Nanobody variants against a NifU N-terminal domain protein

The target is the NIF system FeS cluster assembly NifU N-terminal domain-containing protein from Coriobacteriia.

Target sequence: MRIDDEAILSRAERPARKGFAGGFDAAARGDNPFCGDQLEVRVAVLPGADGAPVIERAAFDGYACTLCAACADALLEHAEGMRVRDAAELSLDDVLALWGGLEVGRTRRGCVELPLVVLKRALVLLQ

Starting nanobody, numbered sequentially along the chain: EVQLVESGGGLVQAGGSLRLSCVASGITIRNYAMAWYRQPPGNERDWVATILRHSTNYADSVKGRFTVSRDNAKNTLYLQMNSLEPEDTATYYCWDLRNKIWGQGTLVTVSS

Predicted structure:
Amino acid sequence: MRIDDEAILSRAERPARKGFAGGFDAAARGDNPFCGDQLEVRVAVLPGADGAPVIERAAFDGYACTLCAACADALLEHAEGMRVRDAAELSLDDVLALWGGLEVGRTRRGCVELPLVVLKRALVLLQ
Amino acid sequence: EVQLVESGGGLVQAGGSLRLSCVASGITIRNYAMAWYRQPPGNERDWVATILRHSTNYADSVKGRFTVSRDNAKNTLYLQMNSLEPEDTATYYCWDLRNKIWGQGTLVTVSS
């Protein structure tokens, strides 16, 4: 899938998880120093069946380019319902797999990585 | 134990339609990311589509022709394939992104 694919553009135009409403249990921020993206992720959790925390709701906001916004939105959609422990182990390959193994150049790699890095920072605060 | 079993493959003429099923056991598929992949004869496994909680991403080659859906009551993932082309000939696999589990595959052959 190329970076300007219709799926990427469509999701970035109307990201379902952009904007904060209601309460959250953790938050973290991050920047992409290469392109200037600034992202905050907030996470709310509930106890799972075994008492371990499960992500109930995740949202993001900030200044994000098309690719970063699309990847943040898809990642957070994927993370909802996961155990915090499992979401904390997500890899860049897992993020790329949401798009079928999206190929990105070195300059744009940070845009895909930033939502994952910021999500993981928020999850550390819950462990 | 998580298991995924695909079915519905077969021989179909170009322009035809087929619906594949992937029945899950040991996990509830509601709200979890699931995917379809395919492996053409002699080639690597290619991504077809990913269904998330509220959205679906498709490979460019299948957009407009293939639709992924799920039936939560039957714990089943579907791939509706329309306007089939010979290039769609492959073994189709469902994939559980969270548990990283593959099904055993179902063969689709599209003849000219």
């Amino acid at each position: 899938m190329r970076i300007d694919d219709e799926a990427i553009l469509s999701r970035a135009e109307r990201p379902a998880r952009k904007g904060f409403a209601g309460g959250f249990d953790a938050a973290a921020r991050g920047d992409n120093p290469f392109c200037g993206d600034q992202l905050e992720v907030r996470v709310a959790v509930l106890p799972g069946a075994d008492g371990a925390p499960v992500i109930e709701r995740a949202a993001f906001d900030g200044y994000a380019c098309t690719l970063c916004a699309a990847c943040a939105d898809a990642l957070l959609e994927h993370a909802e319902g996961m155990r915090v422990r499992d979401a904390a182990e997500l890899s860049l390959d897992d993020v790329l797999a949401l798009w079928g193994g999206l190929e990105v150049g070195r300059t744009r790699r940070g845009c895909v990585e930033l939502p994952l890095v910021v999500l993981k920072r928020a999850l550390v605060l819950l462990q | 134990e998580v298991q995924l079993v695909e079915s519905g493959g077969g021989l179909v003429q170009a322009g035809g339609s087929l619906r594949l099923s992937c029945v899950a056991s040991g996990i509830t598929i509601r709200n979890y990311a699931m995917a379809w992949y395919r492996q053409p004869p002699g080639n690597e496994r290619d991504w077809v589509a990913t269904i998330l909680r509220h959205s679906t991403n498709y490979a460019d080659s299948v957009k407009g022709r293939f639709t992924v859906s799920r039936d939560n009551a039957k714990n089943t993932l579907y791939l509706q394939m329309n306007s089939l082309e010979p290039e769609d000939t492959a073994t189709y696999y469902c994939w559980d992104l969270r548990n990283k589990i593959w099904g055993q595959g179902t063969l689709v052959t599209v003849s000219s």

All structures and outcomes described here are computed predictions, and binding has not been measured.

1. The edit N57P, in the binder's CDR2, is predicted to destabilize the complex. In the starting design, which is the first parent, N57 forms a hydrogen bond with the backbone of target L98 and rests against target W99. With proline the model finds no reliable binding arrangement. Proline cannot donate a hydrogen bond and restricts its own backbone, which may distort this stretch of the binder. The parent is kept.

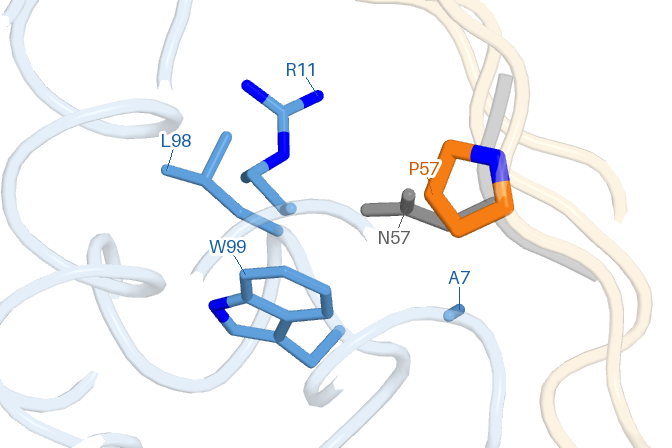
N57P is shown with target A7, R11, L98 and W99, the old side chain in gray, the new one in orange and the target's residues in blue. Only one of the repeated predictions is pictured each time, with dashes for its possible hydrogen bonds; the discussion ignores those that don't recur across predictions.

2. L97R, in CDR3, is predicted to bind far worse. Binder L97 only grazes target H78 and L98, and the arginine variant cannot be placed on the target with confidence. A long, charged side chain is probably a poor match for a partly nonpolar surface, where it would shed water with little in return. Leucine stays.

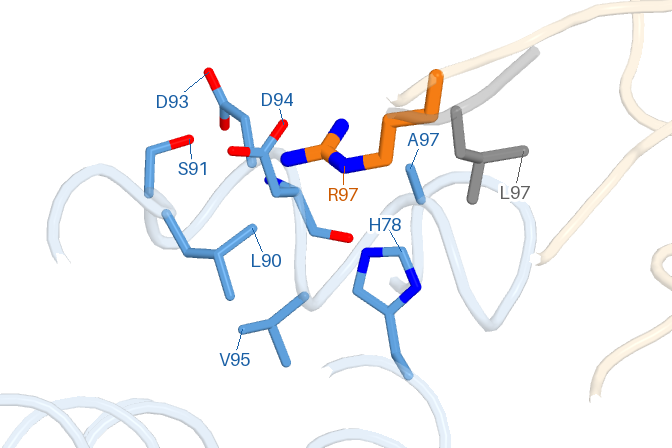
L97R is laid onto the parent's pose, with target H78, D93, D94 and A97 among the residues drawn.

3. Together, the CDR2 edits H54N and S55K are expected to hurt greatly. In the parent, both binder residues make backbone hydrogen bonds to target E77, and S55 also hydrogen-bonds to the side chains of target R11 and E77. The variant has no dependable docked structure. Lysine may be too long for the serine's place and would bring a positive charge near target R11, but the effects of the two edits cannot be separated. Neither is kept.

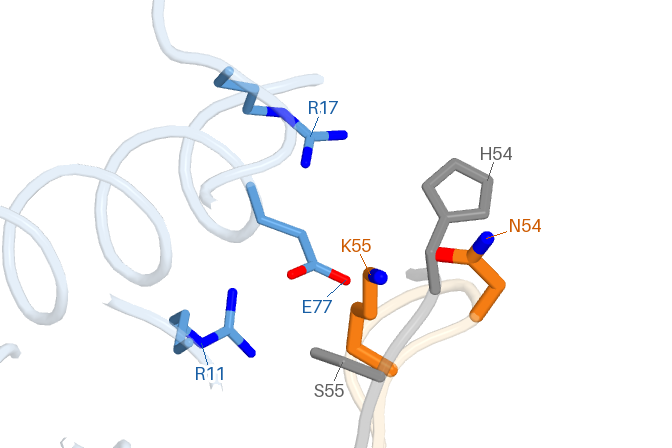
H54N and S55K are overlaid on the parent's pose beside target R11, R17 and E77.

4. Combining T50F in CDR2 with L97F in CDR3 is predicted to destabilize the complex severely. Binder T50 lies at the edge of contact with target A97 and L98, and binder L97 brushes target H78 and L98. After the edits, the binder's placement is uncertain. Two new aromatic rings near target L98 may overcrowd the site, although either edit alone could be responsible. The parent is unchanged.

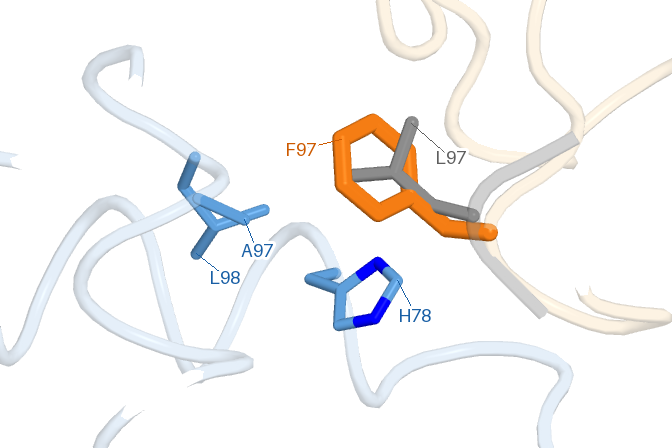
L97F is superimposed on the parent's pose near target H78, A97 and L98.

5. The variant carrying R30G in CDR1 and R53T in CDR2 is predicted to bind better. Binder position 30 has no consistent target contact as either arginine or glycine. Binder R53 skims target E77, E80 and G81, and threonine remains in faint contact with E77 and E80.

The clearer changes are elsewhere. Binder T50 now presses against target L98, binder N57 gains a hydrogen bond to target R11, and binder K63 meets target E6, while binder L52 loses contact with target H78. Removing the long side chains may let the binder settle differently, but neither edit can be credited alone. Both are carried into the new parent.

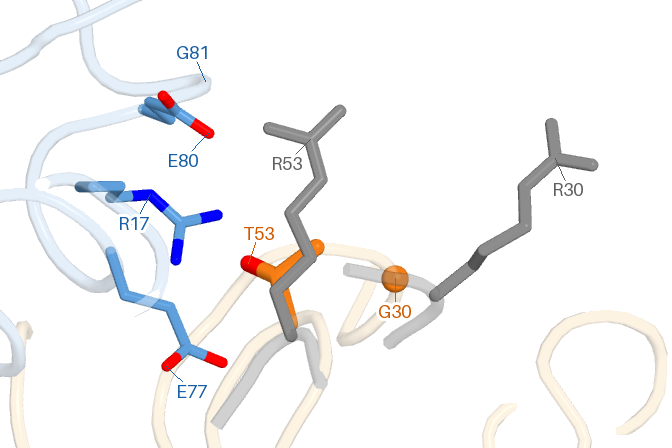
R53T and R30G are shown with target R17, E77, E80 and G81.

6. On this parent, L97F alone is expected to help. Binder L97 by now lies against target A97 and L98, and phenylalanine keeps the same partners. Its broad ring plausibly covers this nonpolar patch more fully, which would also fit the poor showing of arginine here. Elsewhere, binder K63 trades its contact with target E6 for a salt bridge to target D5, and the hydrogen bond from binder N57 to target R11 disappears. The result casts suspicion on T50F, or on the pairing, in variant 4, though that variant had a different parent. L97F is carried forward.

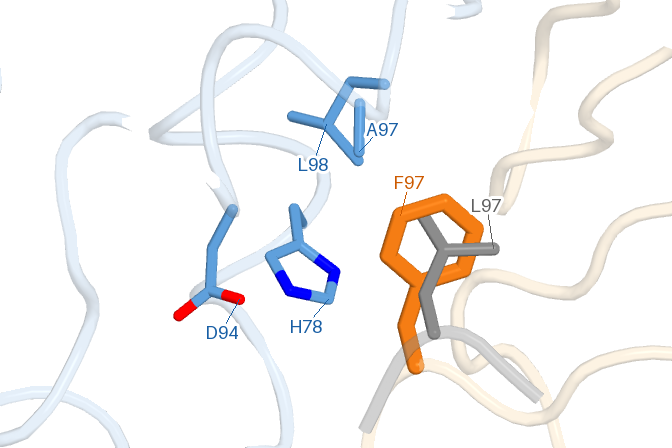
L97F appears beside target H78, D94, A97 and L98.

7. With R98S in CDR3, the binder is predicted to bind worse. Binder R98 reaches out to hydrogen-bond with the backbone of target G81 and lies along target M82. Serine makes no lasting contact with the target, most likely because it is too short to span the gap. Arginine is retained.

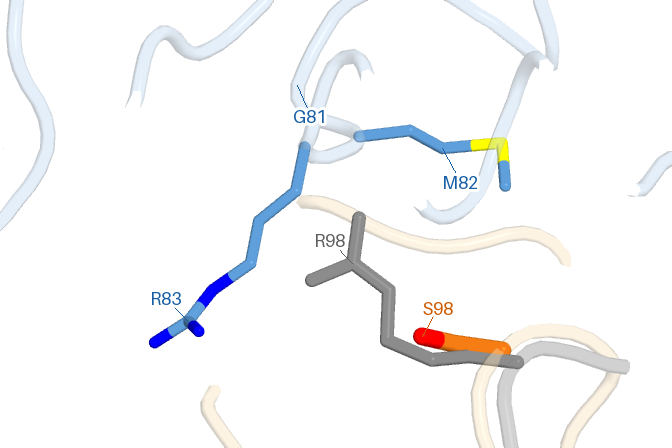
R98S is shown with target G81, M82 and R83.

8. A33Y in CDR1 and N57F in CDR2 are jointly predicted to destabilize the complex by a large margin. Binder A33 sits just within reach of target H78 and L98, while binder N57 bonds to the backbone of target L98 and touches target W99. The model gives no trustworthy arrangement for the variant. Both edits put a large ring in place of a smaller side chain, so crowding is a reasonable guess, but its source is unresolved. Both are dropped.

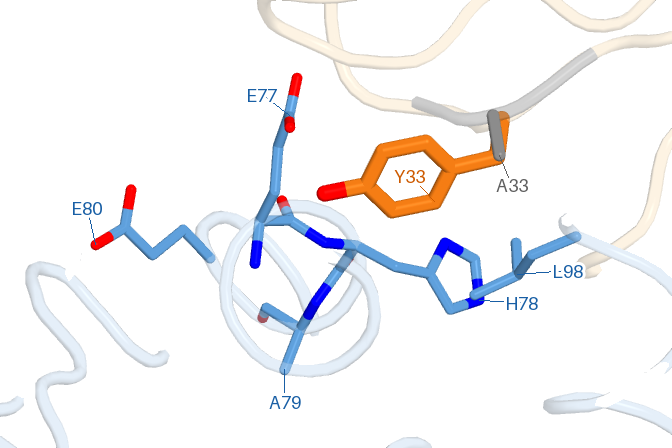
A33Y is laid onto the parent's pose next to target E77, H78, A79, E80 and L98.

9. T53I, in CDR2, is expected to hurt considerably. Binder T53 makes a backbone hydrogen bond to target E77, and isoleucine preserves it while adding side-chain contact with the same residue. The contacts therefore do not explain the loss. One possibility is that a nonpolar group against the glutamate hinders its solvation, whereas threonine offers a hydroxyl. T53 stays.

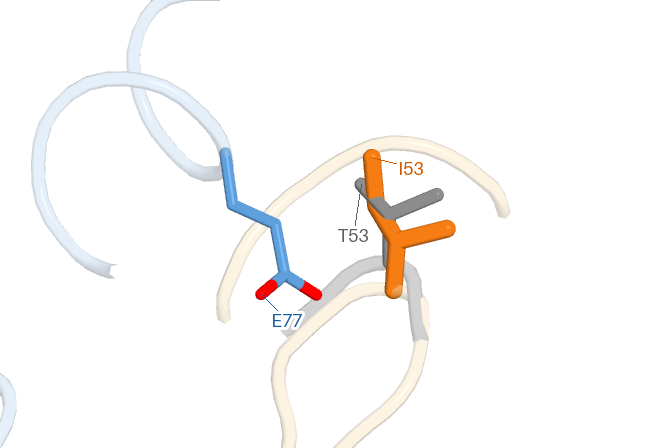
T53I is drawn with target E77.

10. A large drop in binding is predicted for H54V, in CDR2. The backbone hydrogen bond from binder position 54 to target E77 survives, and binder T53 even gains a hydrogen bond to E77, so no lost contact accounts for the result. Valine branches close to the backbone and may suit the shape of this loop poorly, or it may be too nonpolar for these charged surroundings. The edit is not kept.

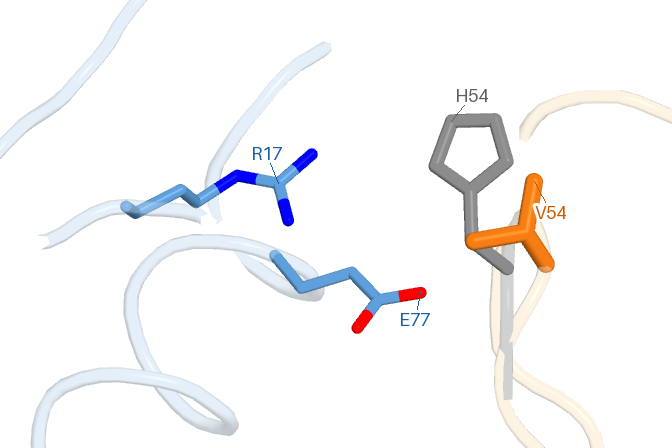
H54V is shown near target R17 and E77.

11. N57I, in CDR2, is predicted to stabilize the complex. The binder gives up the asparagine's hydrogen bond to the backbone of target L98 but keeps its contact with target W99. An aliphatic side chain is a natural partner for the indole ring, and burying it probably costs less than burying an amide. Since the hydrogen bond proves dispensable, the trouble with proline in variant 1 more likely lies in its shape or backbone constraint. N57I joins the parent.

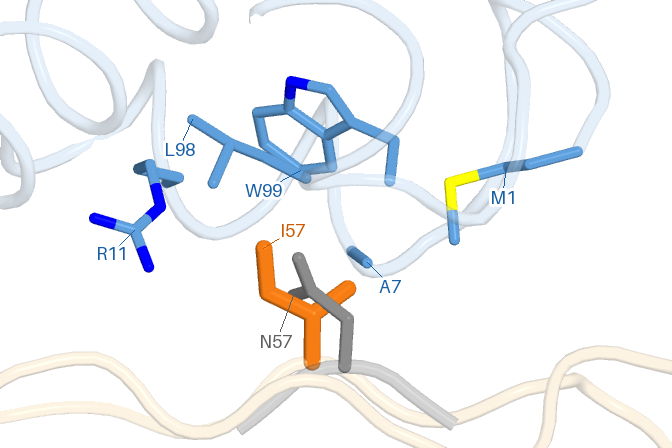
N57I is shown among target M1, A7, R11, L98 and W99.

12. The CDR2 variant S55N is predicted to bind much worse. Binder S55 hydrogen-bonds to both target R11 and target E77. Asparagine keeps the side-chain and backbone bonds to E77, but it merely leans against R11. The small hydroxyl, able to donate and accept, seems to fit between these oppositely charged residues in a way the larger amide cannot. Serine remains.

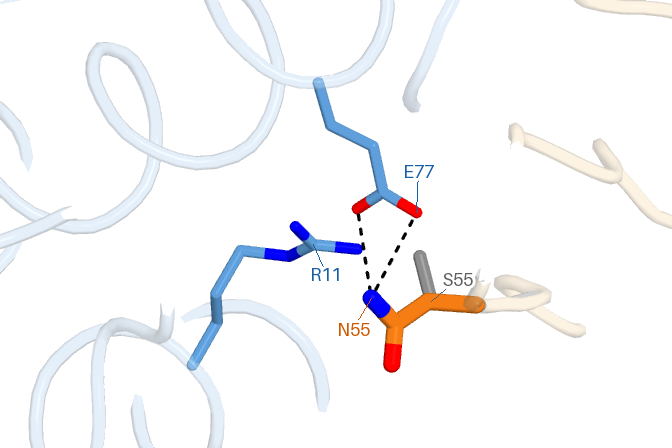
S55N appears with target R11 and E77.

13. At the same position, S55W is expected to hurt badly. Tryptophan makes contact with target A7, R11 and W99, but all of the serine's hydrogen bonds to target R11 and E77 are lost. Binder R98 also shifts, leaving its salt bridge with target D86 and its position near target R83 to touch target M82 and bond to the backbone of target H78 and E80. The added contact surface apparently cannot replace the polar network, in keeping with the other larger residues tried here. The parent stands.

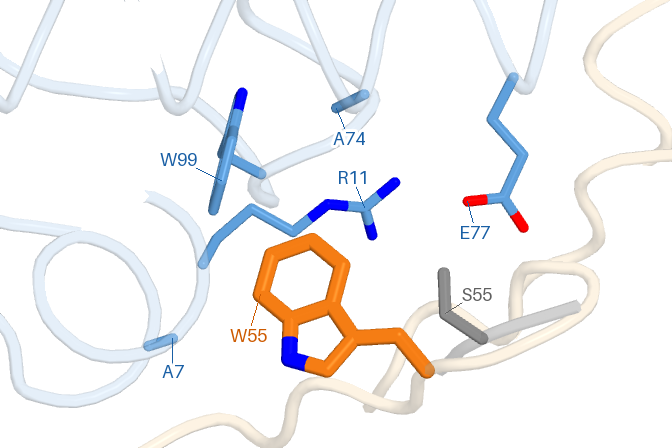
S55W is shown with target A7, R11, A74, E77 and W99.

14. The CDR2 pair T50Q and Y58T is predicted to destabilize the complex markedly. In the parent, binder T50 both nestles against target L98 and hydrogen-bonds to its backbone, whereas binder Y58 only brushes target M1. No convincing bound structure emerges for the variant. Glutamine may be too long for the threonine's close fit, but a role for Y58T cannot be excluded. Neither edit is carried forward.

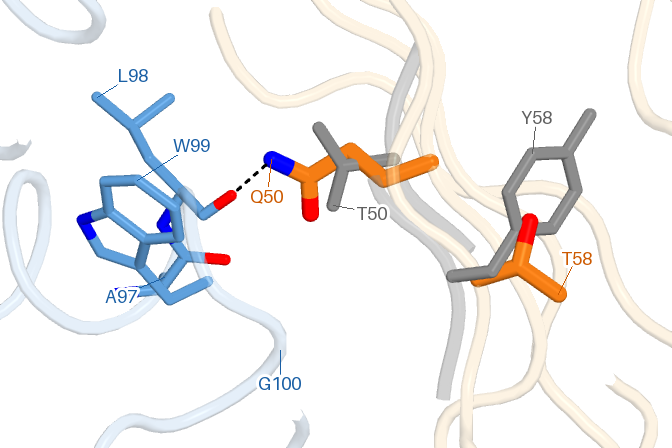
T50Q and Y58T are overlaid on the parent's pose with target A97, L98, W99 and G100.

15. H54K, in CDR2, leaves predicted binding about the same. Lysine maintains the backbone hydrogen bond to target E77 and brings its positive charge near target R17, with no evident net penalty. Set beside H54V, this suggests that the position tolerates a polar side chain that does not branch next to the backbone. The parent keeps histidine.

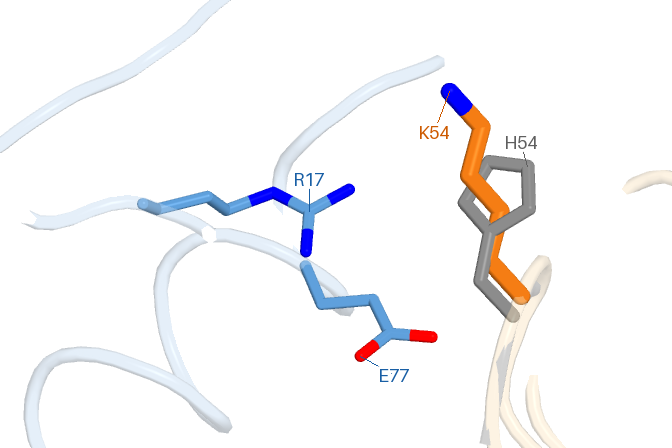
H54K is drawn beside target R17 and E77.

16. R98H, in CDR3, is expected to make little difference. In this parent, binder R98 forms a salt bridge with target D86 but also lies close to the like-charged target R83. Histidine loses both the attraction and the repulsion, which may roughly cancel. Unlike serine in variant 7, it still reaches the target, resting against D86. Arginine stays.

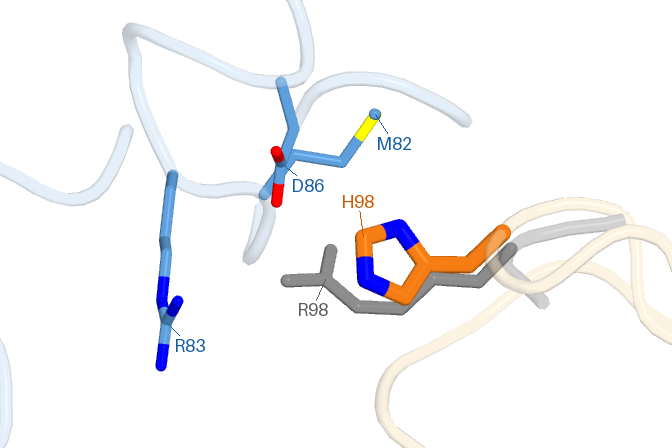
R98H is shown with target M82, R83 and D86.

17. For L52M, in CDR2, the predicted stability of the complex is essentially unchanged. Binder L52 lies against target A74, E77 and H78, and methionine touches the same residues. The two side chains are nonpolar and similar in size, so they probably fill this space on the target helix equally well. Leucine is kept.

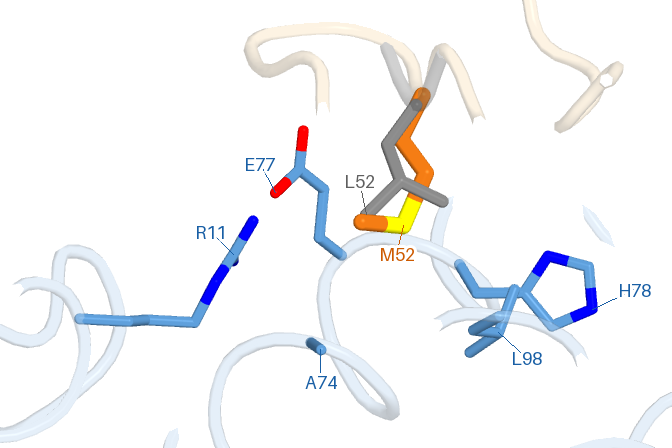
L52M appears among target R11, A74, E77, H78 and L98.

The best design overall is variant 11, which carries R30G, R53T, N57I and L97F. It is predicted to bind far better than the starting nanobody, and its interface is modelled with confidence.

Final sequence: EVQLVESGGGLVQAGGSLRLSCVASGITIGNYAMAWYRQPPGNERDWVATILTHSTIYADSVKGRFTVSRDNAKNTLYLQMNSLEPEDTATYYCWDFRNKIWGQGTLVTVSS

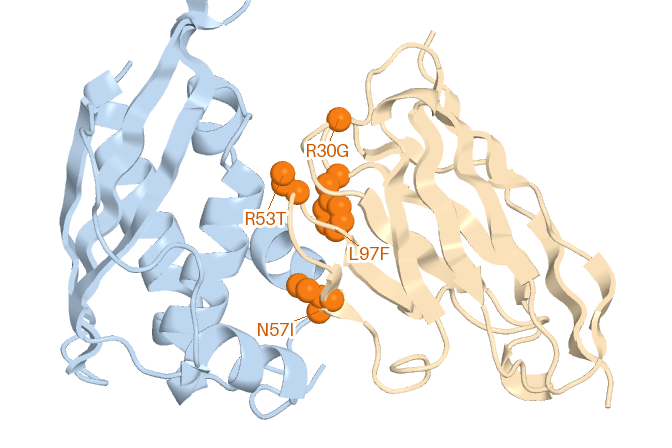
The whole final complex is shown with the target in pale blue, the binder in pale orange and the side chains that differ from the start as orange spheres.

Against this target, the predictions favor nonpolar coverage of the helical patch formed by target A97, L98 and W99. On the binder, this means phenylalanine at 97, isoleucine at 57 and framework W47, which also meets target M1 and G100. Binder T50 adds a compact contact and a hydrogen bond at target L98, and leucine or methionine at binder 52 covers target A74, E77 and H78.

Around target R11 and E77, the predictions favor a closely fitted polar loop. Binder 55 does best as serine, bonding to both residues, with threonine at 53 and histidine or lysine at 54, whose backbone bonds to E77. In CDR3, binder K100 pairs with target D94, and binder 98 appears to need enough length to reach the target, as arginine and histidine do at D86.

The predictions disfavor larger residues at binder 55, isoleucine at 53, valine at 54, proline at 57, arginine at 97 and serine at 98. Enlarging binder 33 or 50 also looks risky, although those edits appear only in combination with others.